Q: Two chains to start with. The target is a pyridoxamine 5'-phosphate oxidase putative domain-containing protein from Secundilactobacillus: MGHRLSENEVEQVLEKGTYMTVGFISEEGLPQTAALTYVWDNQKKAAFIHGSKQSSLMKLVQQQSVLSGTVVVDTAVDAPEFTLRYRSVNMIGALTTEPPENLEHDMEILCAKYLGPDFPSDHFARTMGNLGDVLIIFKLTPNSLTGRGHDMPTI
The binder is a 65-residue minibinder, and this is its starting design: MDDKYEVLEEFRKESTNKAKDGIDYTTEFVFYKLRDKETGQKYEALFAYDKNDGKEYVVFFQPFG

Predicted starting complex, target first:
Amino acid sequence: MGHRLSENEVEQVLEKGTYMTVGFISEEGLPQTAALTYVWDNQKKAAFIHGSKQSSLMKLVQQQSVLSGTVVVDTAVDAPEFTLRYRSVNMIGALTTEPPENLEHDMEILCAKYLGPDFPSDHFARTMGNLGDVLIIFKLTPNSLTGRGHDMPTI
Amino acid sequence: MDDKYEVLEEFRKESTNKAKDGIDYTTEFVFYKLRDKETGQKYEALFAYDKNDGKEYVVFFQPFG
């Protein structure tokens, strides 16, 4: 069976994750999910997500909605032991927008995560000049953060 | 747009910025809300069409709903 992750292990999962599944209640009152790329900031204790001024995320900010989020990594089927291996983090929190002056910095971090630290700086600079007209960075700040793990055997 | 998807919403914006070399750099952005016609899965996506090199870039393509 799984075990509760330490604070350090929770941060490791959040740093490693490729995308976060977020849950919310739509305007129609229906449970909905979205799978979003993100970057976790250990200093700010928040996830940063790119979107658009037209994104449904903007409505969630405007309505001050509470969101859930989950990140799952290190997954495997352990058929001999009739079990699943994983590390996961669940969160509940609020969504806000980042001010425009943070856009370039936030996008540099997102690009470094998904494209690597050596991503082309000249292309980035040109892209950022136009992206600011449409792109918004959202910030998910958890007030609840819980991790669980079930590791593969060492052999 | 790939015929696999029904376009639920579309928003277009063209932006021009002058690069440091003095050349205008123009991008057309298109934001979509989509539904997969067969599964019903919804997506939100932002595409960038670079007018200077003629290439299309996917900024994001997110399952949403």
Where do they meet?

A: On a target surface with a greasy middle and a polar rim. The binder's F29, V59, F60 and F64 cover target residues such as F24, L36, L57, L131, V134 and L135. Around them, binder S15, N17, Y25 and T27 meet the target's R126, G129, N130 and D133, while binder E44 hydrogen-bonds to target S56. The binder's last residues, P63 and G65, pair backbone to backbone with target A35 and T33. All of this, poses and outcomes alike, comes from a structure prediction model; no assay has measured any of it.

Q: Round one swaps F11Y and Y25R into the starting design, the first incumbent. Is the predicted effect on affinity positive, negative or null?

A: Null; the two are predicted to bind about equally, and the incumbent stays. Y11 still rests on target Q54, as F11 did. R25 keeps Y25's contact with target R126 and its backbone hydrogen bond to N130. It does bring like charges together, which may offset anything gained.

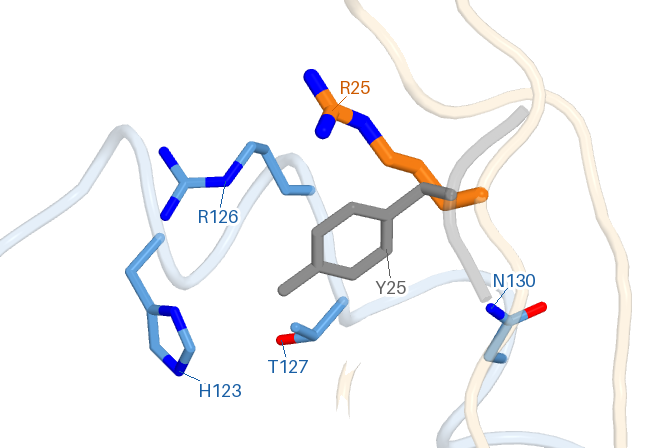
Close-up of Y25R, with the old side chain in gray, the new one in orange and target residues H123, R126, T127 and N130 in blue. The close-ups each come from a single predicted structure, whose polar contacts are dashed; the description keeps to bonds found in a majority of the models.

Q: Next, K13H, D50E, D53E and Q62F go in together. Are they predicted to help or hurt?

A: Help, by a plain margin in the predictions, so all four carry forward. F62 now covers target L36, T37 and H50, where Q62 touched L36 and hydrogen-bonded to H50's backbone. E53 forms a salt bridge with target R126 that D53 lacked. H13 keeps K13's contacts with D133 and V134, and position 50 touches nothing before or after. An aromatic ring suits L36 and H50, which may be part of the gain, but the four swaps can't be separated.

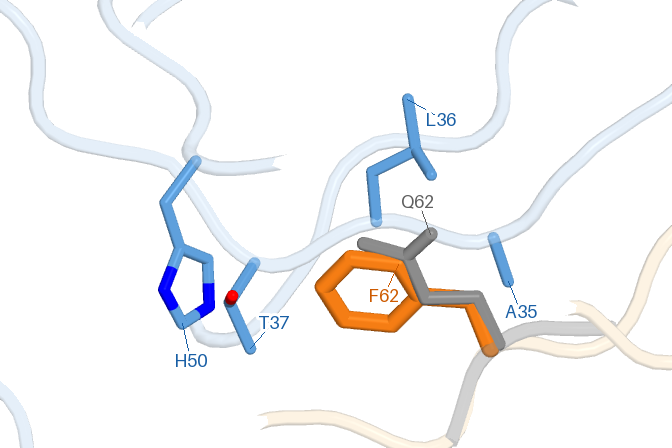
Close-up of Q62F beside target residues A35, L36, T37 and H50.

Q: On that new incumbent, T27Y and V58T. What is the expected outcome?

A: Likely improved, again plainly, and both swaps are kept. T27 hydrogen-bonded to target N130 and packed against it. Y27 still packs there, reaches R126 and T127 as well, and hydrogen-bonds to T127. Position 58 has no steady target contact in either version. The larger aromatic side chain plausibly helps by covering more of the target.

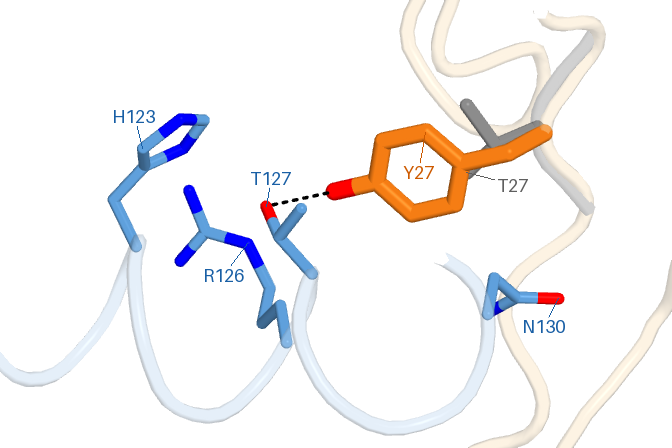
Close-up of T27Y beside target residues H123, R126, T127 and N130.

Q: Now Y25F with G65F. Would this variant be a predicted improvement on the incumbent?

A: No, a large predicted setback, so the incumbent stays. Y25 packs against target R126, with a backbone hydrogen bond to N130; G65 pairs with T33 through its backbone. The model can't place the variant with confidence, so there are no new contacts to compare. F25 lacks tyrosine's hydroxyl and F65 adds bulk where there was none, but nothing shows which matters.

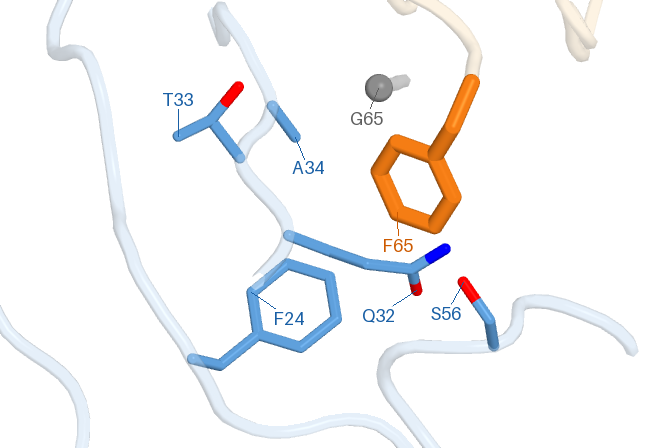
Close-up of G65F, laid onto the earlier design's pose, beside target residues F24, Q32, T33, A34 and S56.

Q: Four swaps this time: A19F, Y25M, E44R and F64Y. Is binding predicted to strengthen or weaken?

A: Weaken, by a lot, and the incumbent stands. A19 makes only slight contact with the target, near A125 and R126. E44 hydrogen-bonds to S55 and S56, and F64 fills a patch made by F24, A34, L36 and L57. The variant has no trustworthy pose. E44R reverses a charge at a hydrogen-bonding site, a plausible source of trouble, though any of the four could be involved.

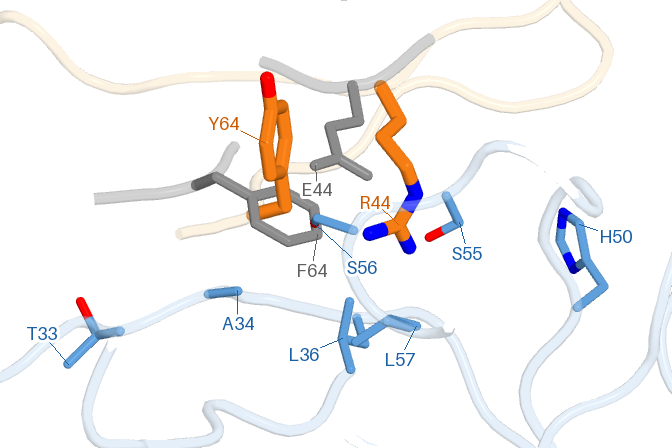
Close-up of F64Y and E44R beside target residues T33, A34, L36, H50, S55, S56 and L57.

Q: K20N, Y27R, V59I and F64L?

A: Negative, and strongly so in the predictions; nothing is carried forward. This time there is a pose to read. N20 loses K20's salt bridge with target E104. R27 hydrogen-bonds to the backbone of R126 and T127 but sets its positive charge near R126's. I59 still meets L131. L64 touches F24 and A34 but no longer L36 or L57. Lost coverage and like charges both fit the drop, without showing how much each costs.

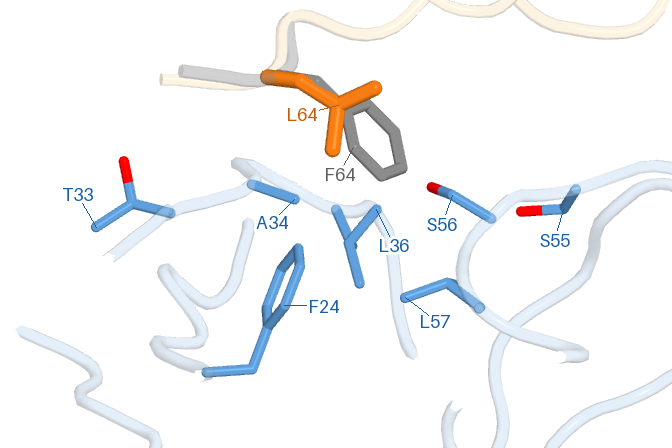
Close-up of F64L beside target residues F24, T33, A34, L36, S55, S56 and L57.

Q: F11R and F29Y: predicted help or harm?

A: Harm, to a plain degree, so the incumbent remains. R11 still lies against target Q54. Y29 keeps F29's packing on N130, L131 and V134 and adds a hydrogen bond to T127, but binder Y27 loses its own bond to T127. Binder L46 also loses touch with V134. The new bond may simply replace the old one.

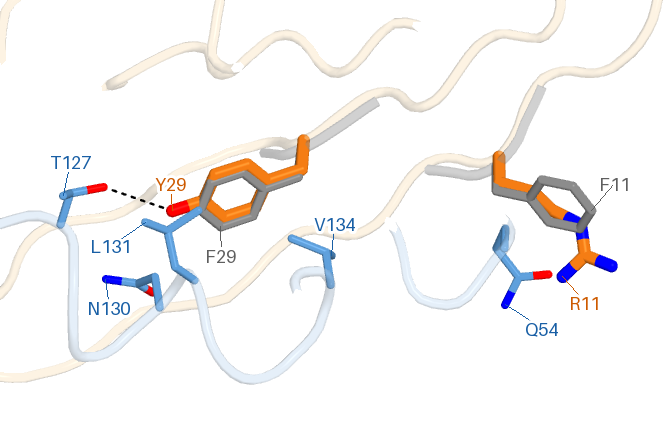
Close-up of F29Y and F11R beside target residues Q54, T127, N130, L131 and V134.

Q: Y25G and Y27S take away two tyrosines. What is expected relative to the incumbent?

A: Likely impaired, and severely; the incumbent holds. Y25 packs on target R126, and Y27 covers R126, T127 and N130. The model finds no reliable pose for the variant. Glycine and serine are far too small to replace that aromatic surface, which is a reasonable explanation for the pair but not for either swap alone.

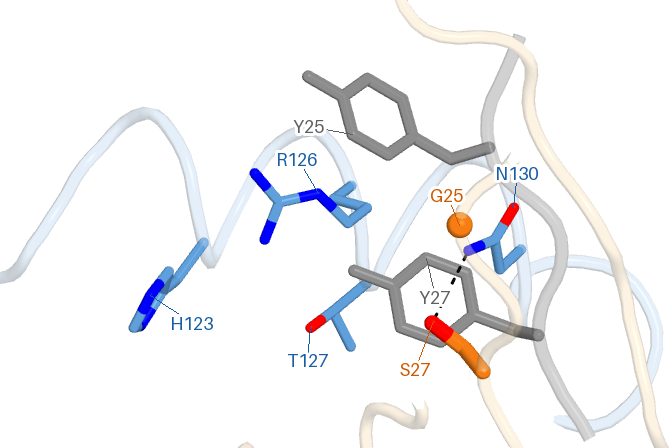
Close-up of Y27S and Y25G beside target residues H123, R126, T127 and N130.

Q: D24T and E28D, then. A predicted improvement on the incumbent?

A: Yes, a plain one, and both swaps carry forward. Neither position has a steady target contact before or after. Elsewhere, binder S15 gains packing and extra hydrogen bonds at target N130, while binder N17 loses its contacts there. That is an exchange more than a clear gain, so the contacts don't really explain the result.

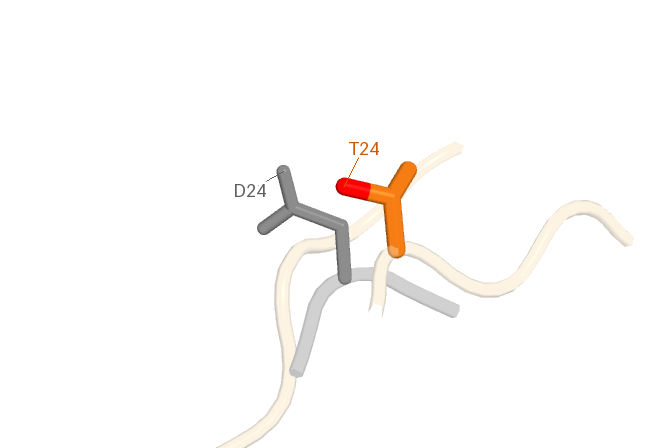
Close-up of D24T, with no target residue close enough to be drawn.

Q: With those in place, F62L and G65Q. Stronger or weaker, by prediction?

A: Weaker, plainly, so the incumbent stays. F62 covers target L36, T37 and H50, whereas L62 keeps only L36. Q65 preserves G65's backbone pairing with T33. Binder H13 also loses its hydrogen bond to D133, and binder F64 its contact with F24. The smaller, non-aromatic side chain at 62 is a likely contributor.

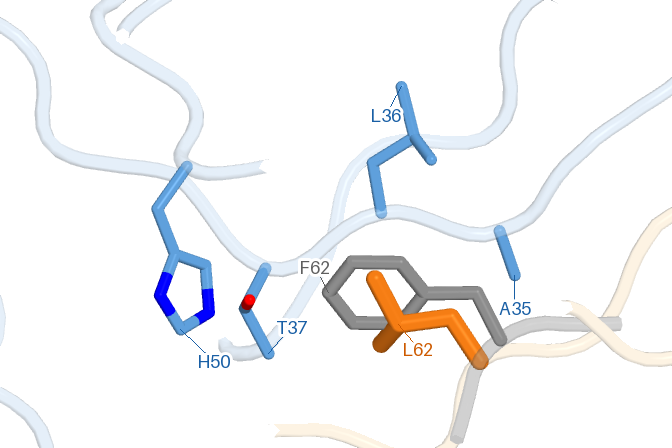
Close-up of F62L beside target residues A35, L36, T37 and H50.

Q: E44D and L46R: positive, negative or null?

A: Negative, with a large predicted loss, and the incumbent is unchanged. E44 hydrogen-bonds to target S55 and S56; L46 packs on V134 and L135. No confident pose survives the pair. Arginine puts a charge where leucine met two greasy residues, a probable problem, though the shorter D44 may matter too.

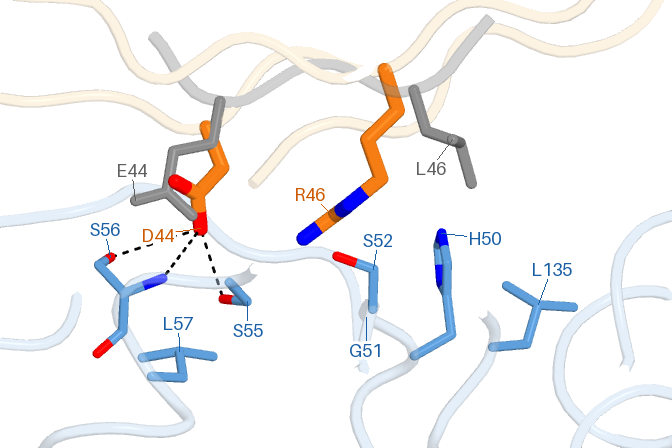
Close-up of E44D and L46R beside target residues H50, G51, S52, S55, S56, L57 and L135.

Q: T16N with F29P. Is that predicted to help or hurt?

A: Hurt, badly, and the incumbent stays. T16 only grazes target N130, while F29 packs on N130, L131 and V134. The variant can't be placed reliably. Proline lacks a backbone NH and tends to disrupt strands, and position 29 lies in one, so F29P is the likelier culprit, though not a proven one.

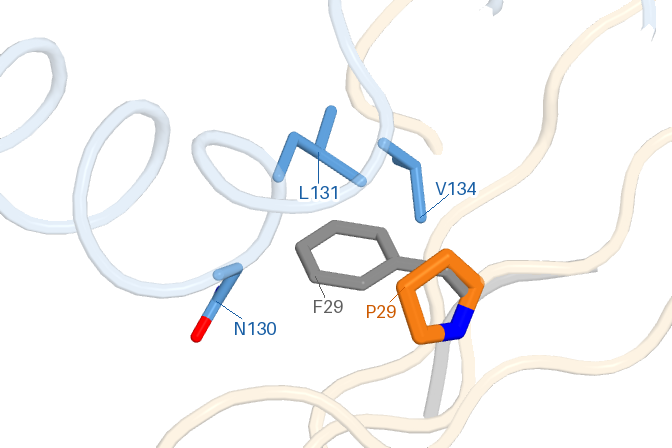
Close-up of F29P beside target residues N130, L131 and V134.

Q: T16E, with F29Y back in a new pairing. The expected outcome?

A: Likely impaired, by a plain margin, so neither is kept. E16 still only grazes N130. Y29 keeps all of F29's packing and adds a hydrogen bond to L131's backbone. Binder E50 even gains a salt bridge with R126, while H13 loses its hydrogen bond to D133. On balance the contacts don't account for the decline.

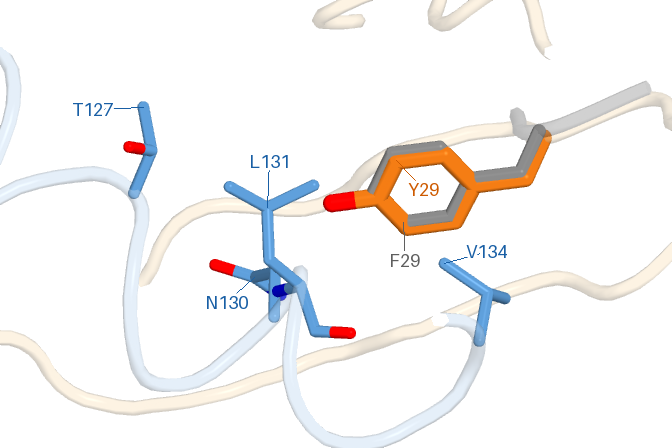
Close-up of F29Y beside target residues T127, N130, L131 and V134.

Q: N17Q and F29V. Would this pair beat the incumbent in the predictions?

A: No, it's a plain setback, and the incumbent stands. Q17 adds contacts with target N130 to N17's packing on G129. V29 still meets L131 and V134 but not N130, and binder S15 loses hydrogen bonds to N130 and D133. Valine's smaller surface may be part of the cost.

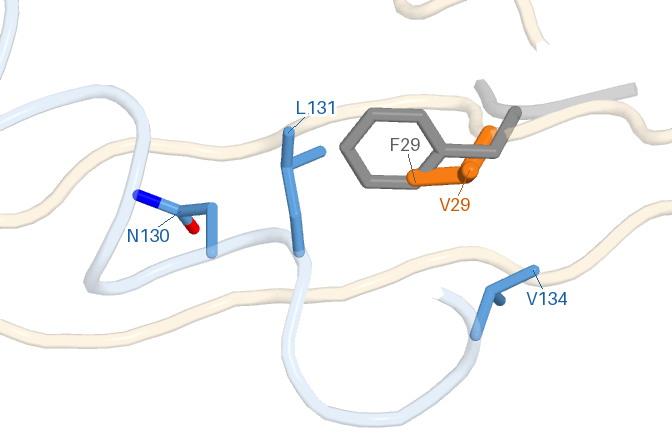
Close-up of F29V beside target residues N130, L131 and V134.

Q: Y27T and F62Q return two positions to their starting residues. Stronger or weaker?

A: Predicted weaker, plainly; the incumbent keeps both aromatics. T27 packs on target N130, as Y27 does here, and adds a hydrogen bond. Q62 touches L36 and bonds to H50's backbone but gives up the packing on T37 and H50. Binder H13 loses D133 altogether. Less aromatic coverage is a fair inference for the pair.

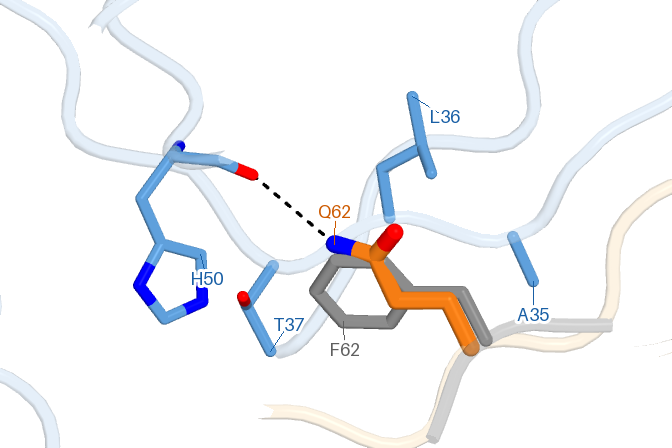
Close-up of F62Q beside target residues A35, L36, T37 and H50.

Q: F31N and F64M: what effect on affinity?

A: Negative, to a plain degree, by prediction, so the incumbent stays. F31 packs on target S52, Q54 and S55; N31 hydrogen-bonds to S52 but touches only Q54 besides. M64 keeps A34 and L57 and loses F24 and L36. Both swaps give up aromatic contact, which probably costs something.

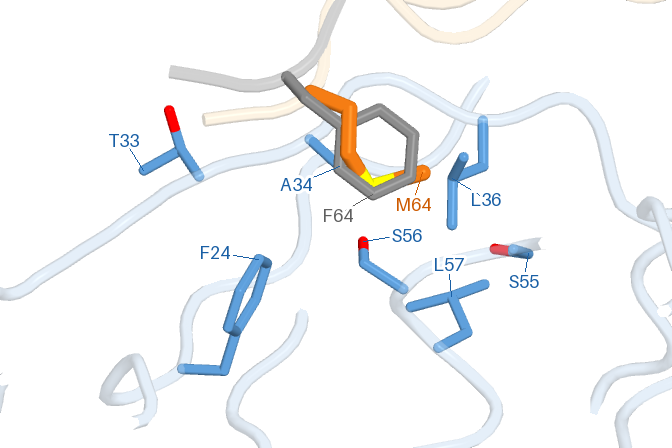
Close-up of F64M beside target residues F24, T33, A34, L36, S55, S56 and L57.

Q: And S15L with K33T?

A: Predicted to hurt, severely, leaving the incumbent in place. S15 hydrogen-bonds to target N130 and D133, through its side chain and its backbone; K33 only skims Q54, S55 and S56. The variant has no dependable pose. Leucine's side chain can't hydrogen-bond, so S15L is a plausible cause, with K33T not ruled out.

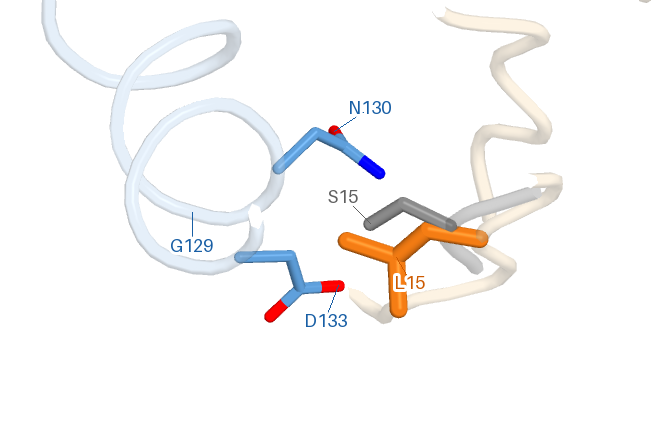
Close-up of S15L, laid onto the earlier design's pose, beside target residues G129, N130 and D133.

Q: So which design ends up best?

A: The incumbent from the D24T and E28D round, which also carries K13H, D50E, D53E, Q62F, T27Y and V58T. It is predicted to bind far better than the start, with a confidently modelled interface: MDDKYEVLEEFRHESTNKAKDGITYTYDFVFYKLRDKETGQKYEALFAYEKNEGKEYTVFFFPFG

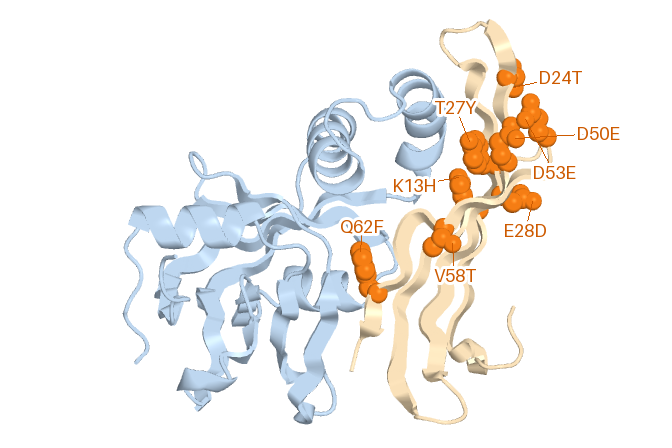
The whole final complex, with the target in pale blue, the binder in pale orange and the side chains that differ from the start as orange spheres.

Q: What does this target want from a binder, then?

A: The predictions favor broad aromatic side chains over its greasy patch. F64 sits against F24, A34, L36 and L57, and tyrosine, leucine and methionine there all appear in losing variants. F29 meets N130, L131 and V134, and tyrosine, valine and proline fare no better. At 62, phenylalanine is favored over glutamine and leucine for covering L36, T37 and H50. At 27, tyrosine is favored near N130; threonine, serine and arginine all come out behind.

The rim wants polar partners: S15 for N130 and D133, E44 for S55 and S56, and probably H13 for D133. Near R126, Y25 looks sound and arginine was tolerated in the starting design, while phenylalanine, methionine and glycine each appear in a heavy loss. L46 should probably stay greasy against V134 and L135.

What to avoid is shrinking the aromatics, putting charge on the greasy patch, or removing the rim's hydrogen-bonding groups. Most swaps were tested in company, so these are leanings rather than proofs, and D24T with E28D is a reminder that a predicted gain can come without a contact to explain it.